# Fitting a nanobody to a HicB family antitoxin

This site on a HicB family antitoxin from Rhodocyclales posed a mixed chemical problem. Hydrophobic side chains and a histidine lay along a strand and its neighbouring loops, flanked by acidic residues in a helix and another loop. A binder had to cover nonpolar surface without leaving buried polar groups unpaired.

Target sequence: MSNELEHRGYKGSVEYNSEDRILFGKVLFIDSLLMYHGATVDEIEAAFRETVDSYLQHCEATGKQPNKPYSGSFNVRVGAERHRAAAQLAYRKGCSLNEVVCQALDGCLANEAPETAEDPCVDAPHASTPAEYRPLRREVA

Starting nanobody: EVQLVESGGGVVQPGGSLRLSCVASRIIRRLYLMAWYRQTPGNQRDWLATINNVYNTRYADSVKGRFTVSRDNAKNTVYLQMNSLRPEDTALYYCRDMQNGYWGQGTLVTVSS

Here is the predicted structure of the unmutated complex.
């Protein structure tokens, strides 16, 4: 993520195509395919910015809402069985289907989180007051 | 199989105009990033102009202000309007589908008195 272009809240990639000997890219994290290219770093950065500006103008001219990255809204196809089971769970819990999906995503994302390591010398465990016996530091981590 | 077909080339006097067309095969259902290139014998193809699906256009300095790229999505076609033509514009002109990597066969433009 640190090597992406950014303009007006949109992110863009920069890639090299060796066949054409060009830099190219696309606007990231949106449903639309928006591509751009440039022969130099300056040119591709300008092309990205201009592409985002043109996209926003096109959306305005056609009366469509622009697709924004990280909007919190997106479309998926989960299959009829998962859809039905999730809807039944929502009914039993007295919550929305949306809430069921959010809970499922929370669970998935928690399992994929990087392992949280103890900071060695800065964020030591809270052991500043000795107990009657020593707590095991690794069990607290 | 031929995916892009250029047309509209020909012989024109200096200062004249031509409009090139690039018709994409029905296999190419959407034109996302389309470009025009040109090539003289013994040289690499030179990029001229690009248009994407939100109508952003870019031009090489050598043609900026004289050439205009446009598109007609209903006809699956990209155009290159060439004005104020010069003898150094004489070349074989190619259309490029940059997403799919297709090249057309080219159309010859000759600018001479």
């Amino acid at each position: 993520m640190s090597n992406e272009l950014e303009h007006r809240g949109y992110k863009g990639s920069v890639e090299y195509n060796s066949e054409d000997r060009i830099l190219f890219g696309k606007v990231l994290f949106i449903d639309s395919l928006l591509m751009y290219h440039g022969a130099t770093v300056d040119e591709i950065e300008a092309a990205f910015r201009e592409t985002v500006d043109s996209y926003l103008q096109h959306c305005e001219a056609t009366g469509k809402q622009p697709n924004k990255p990280y909007s919190g809204s997106f479309n998926v196809r989960v299959g009829a069985e998962r859809h039905r089971a999730a809807a039944q769970l929502a009914y039993r819990k007295g919550c929305s289907l949306n809430e069921v999906v959010c809970q499922a995503l929370d669970g998935c994302l928690a399992n994929e989180a990087p392992e949280t390591a103890e900071d060695p010398c800065v964020d030591a465990p809270h052991a500043s007051t000795p107990a009657e016996y020593r707590p095991l530091r690794r069990e607290v981590a | 199989e031929v995916q892009l077909v250029e047309s509209g080339g020909g012989v024109v006097q200096p200062g004249g105009s031509l409009r090139l067309s690039c018709v994409a095969s029905r296999i190419i259902r959407r034109l996302y990033l389309m470009a025009w290139y040109r090539q003289t014998p013994g040289n690499q193809r030179d990029w001229l102009a690009t248009i994407n699906n939100v109508y952003n256009t870019r031009y090489a300095d050598s043609v900026k202000g004289r050439f205009t790229v446009s598109r007609d999505n209903a006809k699956n076609t990209v155009y290159l309007q060439m004005n104020s033509l010069r003898p150094e514009d004489t070349a074989l002109y190619y259309c490029r589908d940059m997403q799919n990597g297709y090249w057309g066969q080219g159309t010859l433009v000759t600018v001479s008195s």

Numbering is sequential along each chain and follows no antibody scheme. The structures and binding effects described here, however plausible, were computed and never measured.

## 1. M98L

Binder M98, in CDR3, rested against target H37. Should it become leucine, the prediction ran, recognition would continue essentially unaltered. Leucine kept H37 and also reached target I22, apparently an even exchange of nonpolar side chains. The starting design remained the current lead.

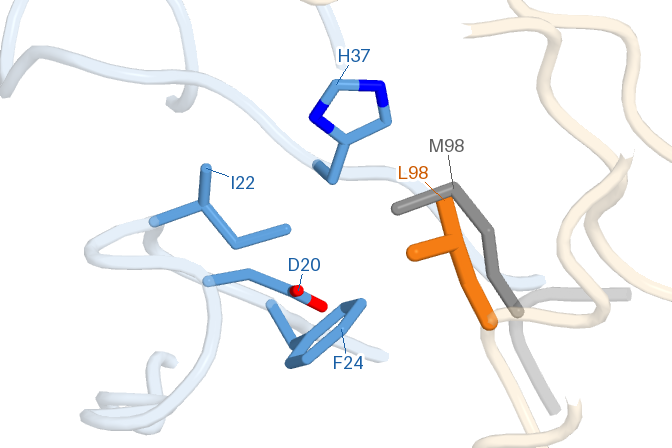
M98L near target D20, I22, F24 and H37, with the old side chain gray, the new one orange and target residues blue. In every panel, a dashed line is a polar contact in that particular model; the discussion ignores those that don't recur across predictions.

## 2. T57L and R96S

Binder T57 in CDR2 grazed target E50, while R96 in CDR3 formed a salt bridge with target D20. Judged against the current lead, this candidate's predicted hold was neither firmer nor looser, and it was set aside. Neither new residue made a lasting contact, although binder N56 gained a hydrogen bond to target E50. The salt bridge seemed dispensable in this combination.

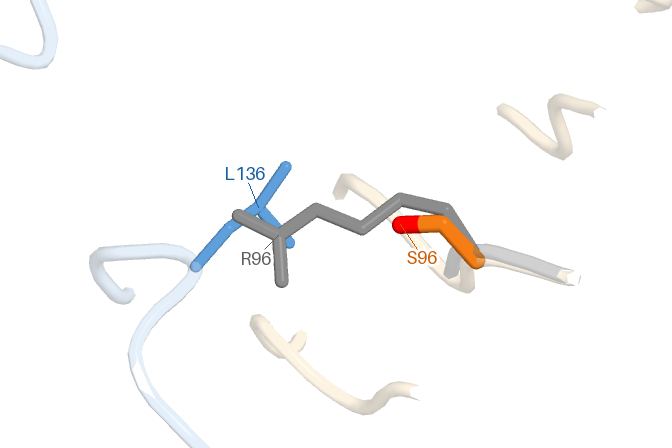
R96S near target L136, with the old binder laid onto the new pose.

## 3. Q99Y

Binder Q99, in CDR3, lay against target L33 and M35. The tyrosine variant was predicted to bind more tightly and became the current lead. Its partners were the same, so the ring probably covered this nonpolar patch better than the polar glutamine had in this setting.

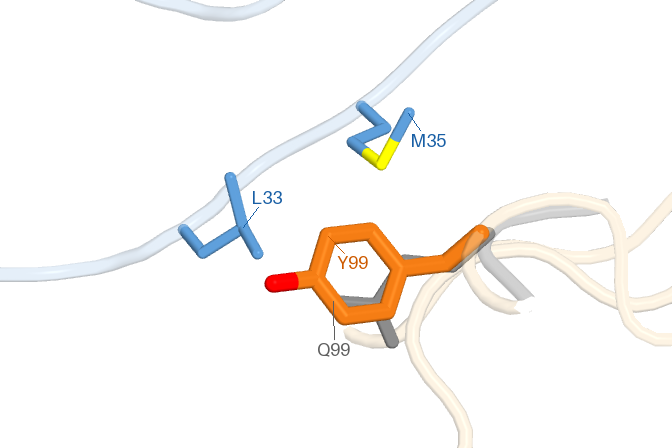
Q99Y beside target L33 and M35.

## 4. T50K and R58K

In CDR2, binder T50 touched and hydrogen-bonded to target H37, while R58 lay across target A47 and paired with E50. The computed verdict was greatly reduced binding, and the candidate was dropped. No reliable pose emerged. Lysine may have crowded the histidine, but neither change could be blamed alone.

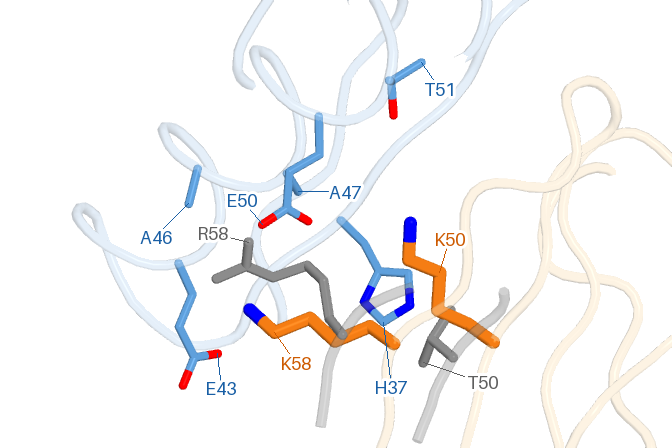
T50K and R58K near target H37, A47 and E50.

## 5. N56D, R58N and Y99F

Binder N56 contacted target E50 and T51, R58 met target A47 and E50, and Y99 covered target L33 and M35. The prediction: a far worse binder, which was discarded. It could not be placed with confidence. Adding an acid beside target E50 while removing its positive partner plausibly caused repulsion.

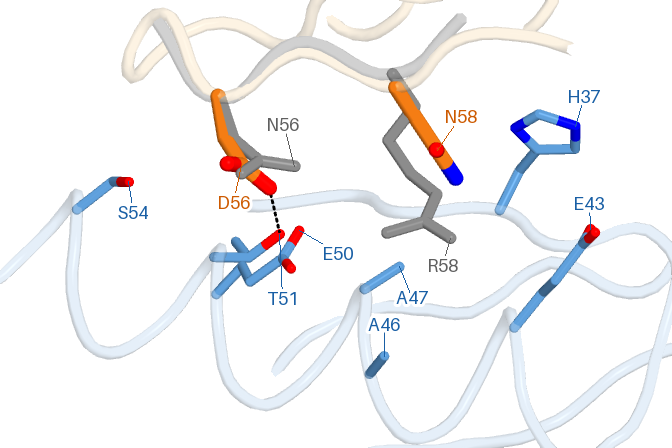
N56D and R58N near target A47, E50 and T51.

## 6. R58N

Here only binder R58 changed, the residue spanning target A47 and E50. If the binder took on asparagine, its engagement was expected to be impaired, so arginine stayed. N58 hydrogen-bonded to the backbone of target H37 but gave up the helix contacts, probably for want of reach and charge.

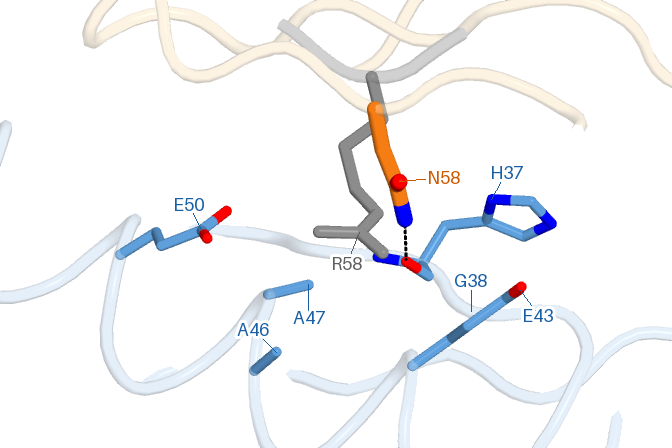
R58N near target H37, A47 and E50.

## 7. Y32L

Binder Y32, in CDR1, leaned on target L33. Should leucine replace it, recognition was predicted to deteriorate, and the current lead stood. Leucine still touched L33, so the contacts alone did not explain the loss. A broad aromatic ring may simply have fitted better.

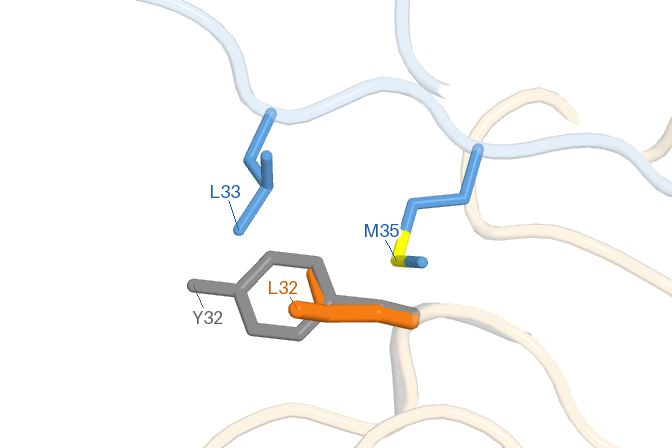
Y32L beside target L33 and M35.

## 8. N53F, R58M and R96H

Binder N53 hydrogen-bonded to the backbone of target L33, R58 paired with target E50, and R96 with target E19 and D20. Against the current lead, the modelled hold was looser, and the changes were not kept. F53 only brushed target L33 and L34, M58 contacted target H37 and A47, and H96 hydrogen-bonded to target D20. The lost salt bridges may have contributed.

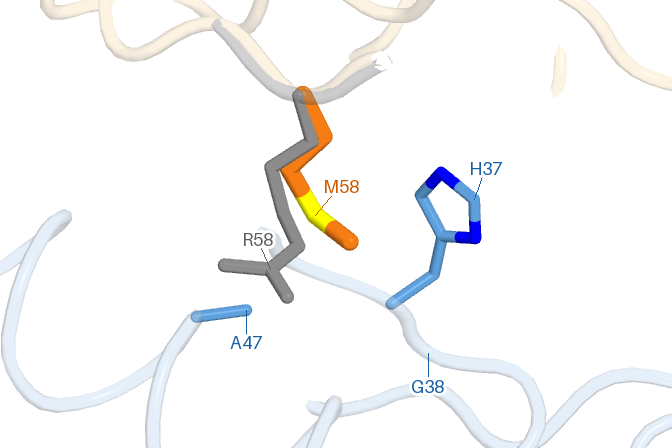
R58M near target H37, G38 and A47, with the old binder laid onto the new pose.

## 9. R58Q and Y99F

Binder R58 engaged target A47 and E50, and Y99 sat on target L33 and M35. This candidate was predicted to bind less tightly and was passed over. F99 kept its partners and added target R134, whereas Q58 left the helix to touch target H37 and bond to its backbone. The resemblance to R58N suggested that losing arginine was the likelier cost.

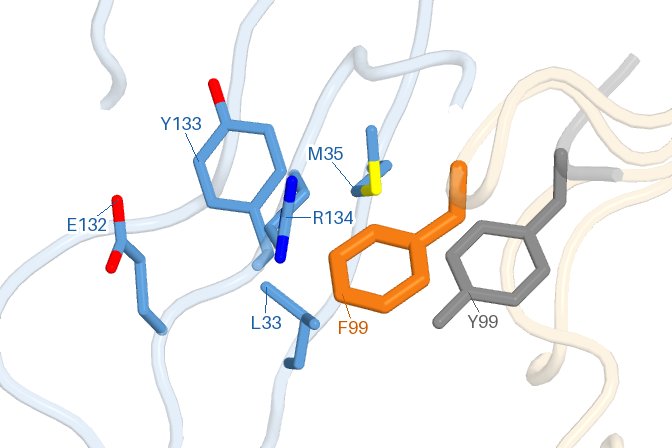
Y99F near target L33, M35 and R134.

## 10. L33G, Y55N and M98L

Binder L33 lay against target M35, Y36 and H37, binder Y55 skimmed target H58, and M98 touched target H37. The computed verdict was improved binding, making this the current lead.

The pose shifted. G33 scarcely reached target H37, N55 had no stable partner, and L98 met target D20 and H37. In the binder framework, Y37 now touched target D20 and hydrogen-bonded to its backbone, while Q44 bonded to target R21. Binder W47 lost its contact with target H37, T50 its hydrogen bond there, and N56 its packing against target E50. Removing bulk at binder position 33 may have let the nanobody resettle, though that change was never isolated.

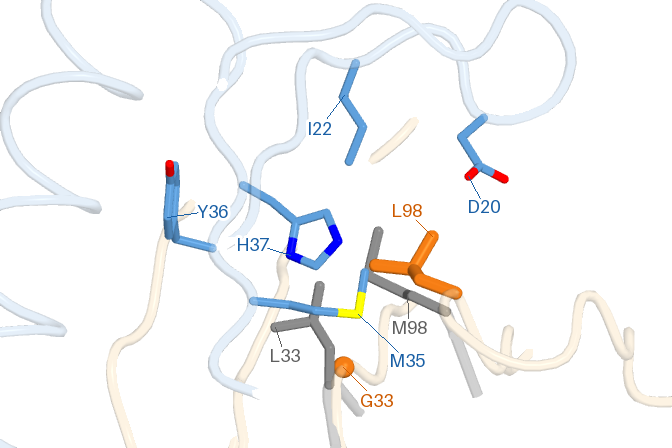
M98L and L33G near target D20, I22, M35, Y36 and H37.

## 11. N53S and N56V

Binder N53 hydrogen-bonded to the backbone of target L33, and N56 to target E50. With these changes, engagement was expected to be enhanced, and both were carried forward. S53 only grazed target L33 and L34, but V56 nestled against target A47, E50 and T51, and binder R58 gained a hydrogen bond to the backbone of target E43. Closer packing on the helix plausibly outweighed the lost bonds.

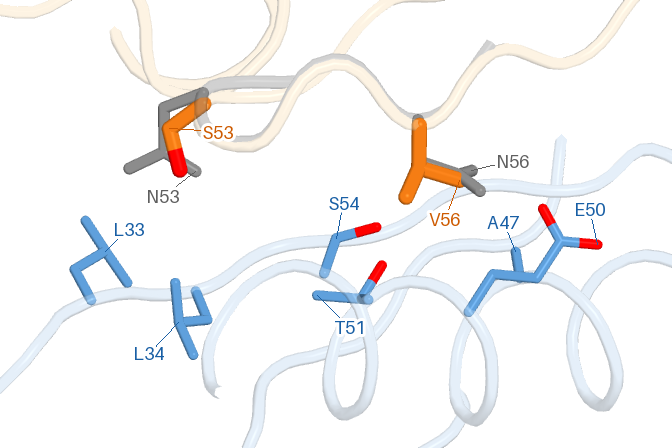
N56V and N53S near target L33, L34, A47, E50 and T51.

## 12. V54Q and L98K

Binder V54 fitted against target T51, S54 and Y55, and L98 against target D20 and H37. Should both change, recognition was predicted to deteriorate sharply, so neither was adopted. The nanobody took a different pose, with Q54 on target R21 and K98 paired with target D20. Polar replacements at these nonpolar positions probably undermined the earlier arrangement.

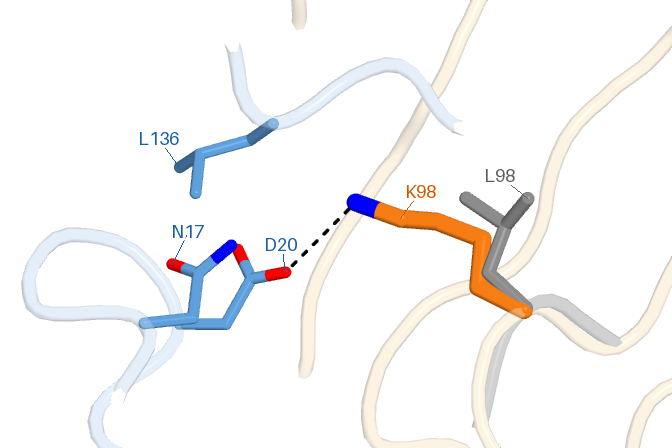
L98K near target N17, D20 and L136, with the old binder laid onto the new pose.

## 13. L98R

Binder L98, next to target D20 and H37, now changed alone. Judged against the current lead, the modelled hold was far looser, and leucine stayed. Arginine formed a salt bridge with D20 and a hydrogen bond to H37. However, binder Y37, R45 and R96 lost their polar links to target D20, R21 and E19, respectively. The long, charged side chain apparently disrupted more than it added.

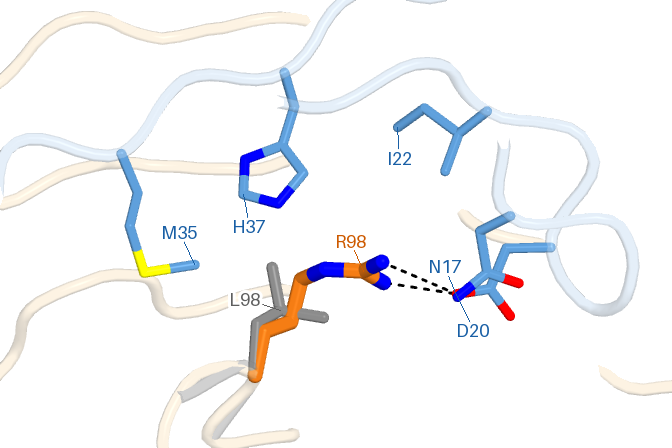
L98R near target D20, I22 and H37, with the old binder laid onto the new pose.

## 14. Y32M and V56R

Binder Y32 touched target L33, and V56 sat among target A47, E50 and T51. The variant was predicted to bind much less tightly and was rejected. Without a dependable pose, the cause remained uncertain. Arginine may have been too large for the valine's niche, and losing the ring could have added to the cost.

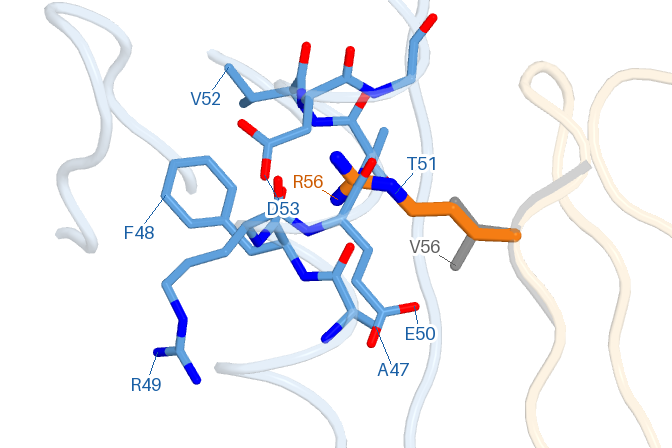
V56R near target A47, E50 and T51, with the variant laid onto the earlier design's pose.

## 15. R58K and L98I

Binder R58 by now lay along target E43, A46 and A47 and formed salt bridges with E43 and E50, while L98 touched target D20 and H37. The computed verdict was reduced binding, leaving the current lead in place. K58 retained only target A47 and E50, and I98 only target H37. Preserving charge and hydrophobicity seemed insufficient when the shapes changed.

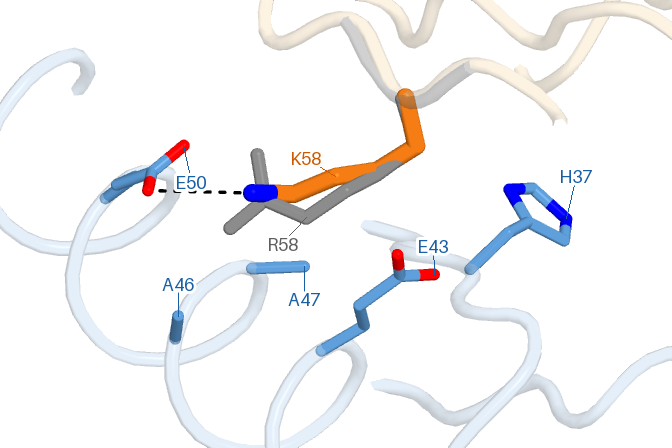
R58K near target E43, A46, A47 and E50.

## 16. Y32F and Y99N

Binder Y32 rested on target L33, and Y99 on target L33 and M35. The prediction: no appreciable change in binding, and so no new lead. F32 kept target L33, while N99 kept only M35. Binder R96 gained packing against target E19, and R58 lost target A46. The hydroxyl at position 32 looked dispensable, as did the ring at 99 in this later background.

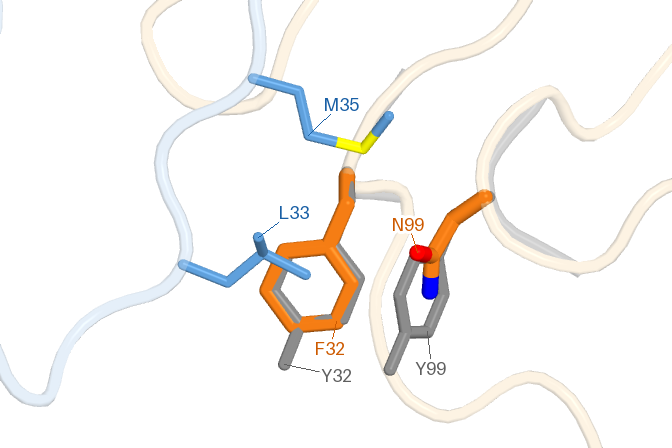
Y32F and Y99N beside target L33 and M35.

## 17. N52T and Y99R

Binder N52 hydrogen-bonded to target T51 and the backbone of M35, while Y99 covered target L33 and M35. If the binder took on both changes, engagement was expected to be severely impaired, and they were dropped. No trustworthy pose was found. Threonine may have failed to link strand and helix, or arginine may have suited the nonpolar patch poorly.

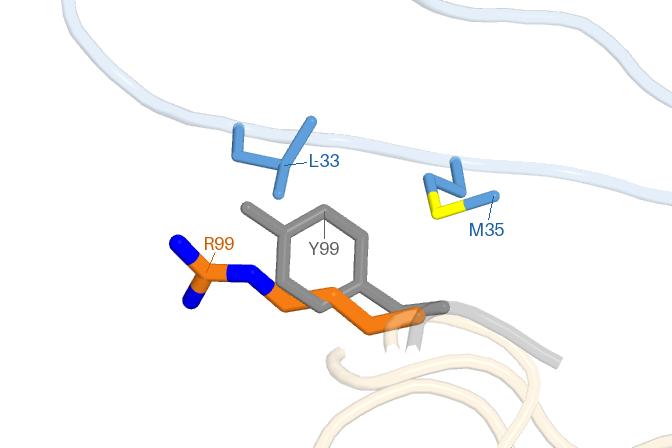
Y99R near target L33 and M35, with the variant laid onto the earlier design's pose.

## 18. L98F

Binder L98 lay against target D20 and H37. Should phenylalanine replace it, recognition was predicted to stay about the same, so leucine was retained. The ring kept those partners and added target I22, suggesting room for more uncharged bulk but little reward for it.

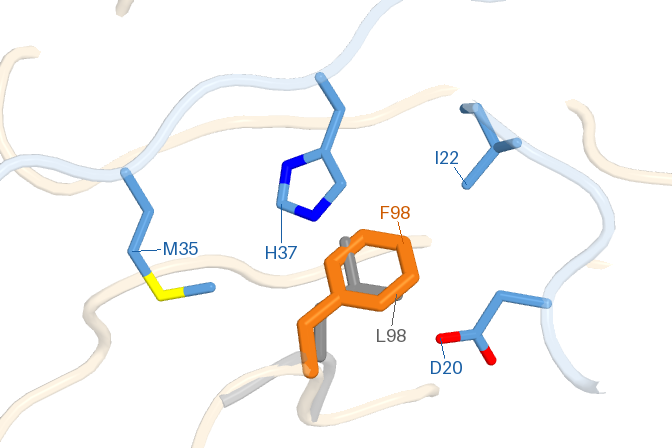
L98F near target D20, I22, M35 and H37, with the old binder laid onto the new pose.

## The best design and what the target wants

Candidate 11 was the best overall, carrying L33G, N53S, Y55N, N56V, M98L and Q99Y. It was predicted to bind far better than the starting nanobody, with a confidently modelled interface.

Final sequence: EVQLVESGGGVVQPGGSLRLSCVASRIIRRLYGMAWYRQTPGNQRDWLATINSVNVTRYADSVKGRFTVSRDNAKNTVYLQMNSLRPEDTALYYCRDLYNGYWGQGTLVTVSS

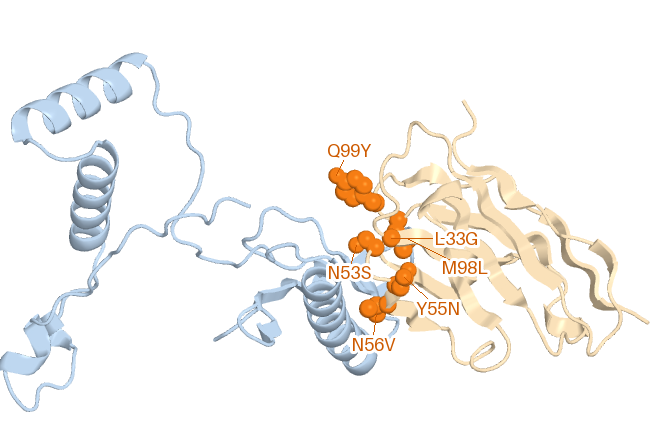
The final complex, with the target pale blue, the binder pale orange and side chains that differ from the start as orange spheres.

Along the target helix, the predictions favored arginine at binder position 58, reaching target E43 and E50, with compact nonpolar residues at 54 and 56. Binder N52 tied that helix to the strand, although it was never changed alone. Over target L33 and M35, they favored an aromatic ring at binder 32 and, less consistently, tyrosine at 99.

Beside target D20 and H37, they favored an uncharged, hydrophobic residue such as leucine or phenylalanine at binder 98. The preferred pose had glycine at binder 33 and brought framework residues Y37, Q44 and R45 against target D20 and R21.

The predictions argued against shortening binder R58 and against positive charge at 98. Combinations that put a charge at binder 50, 56 or 99 also fared very poorly. Acidic as this site was, the predictions favored keeping the well-placed arginine and fitting nonpolar side chains closely over adding new charges.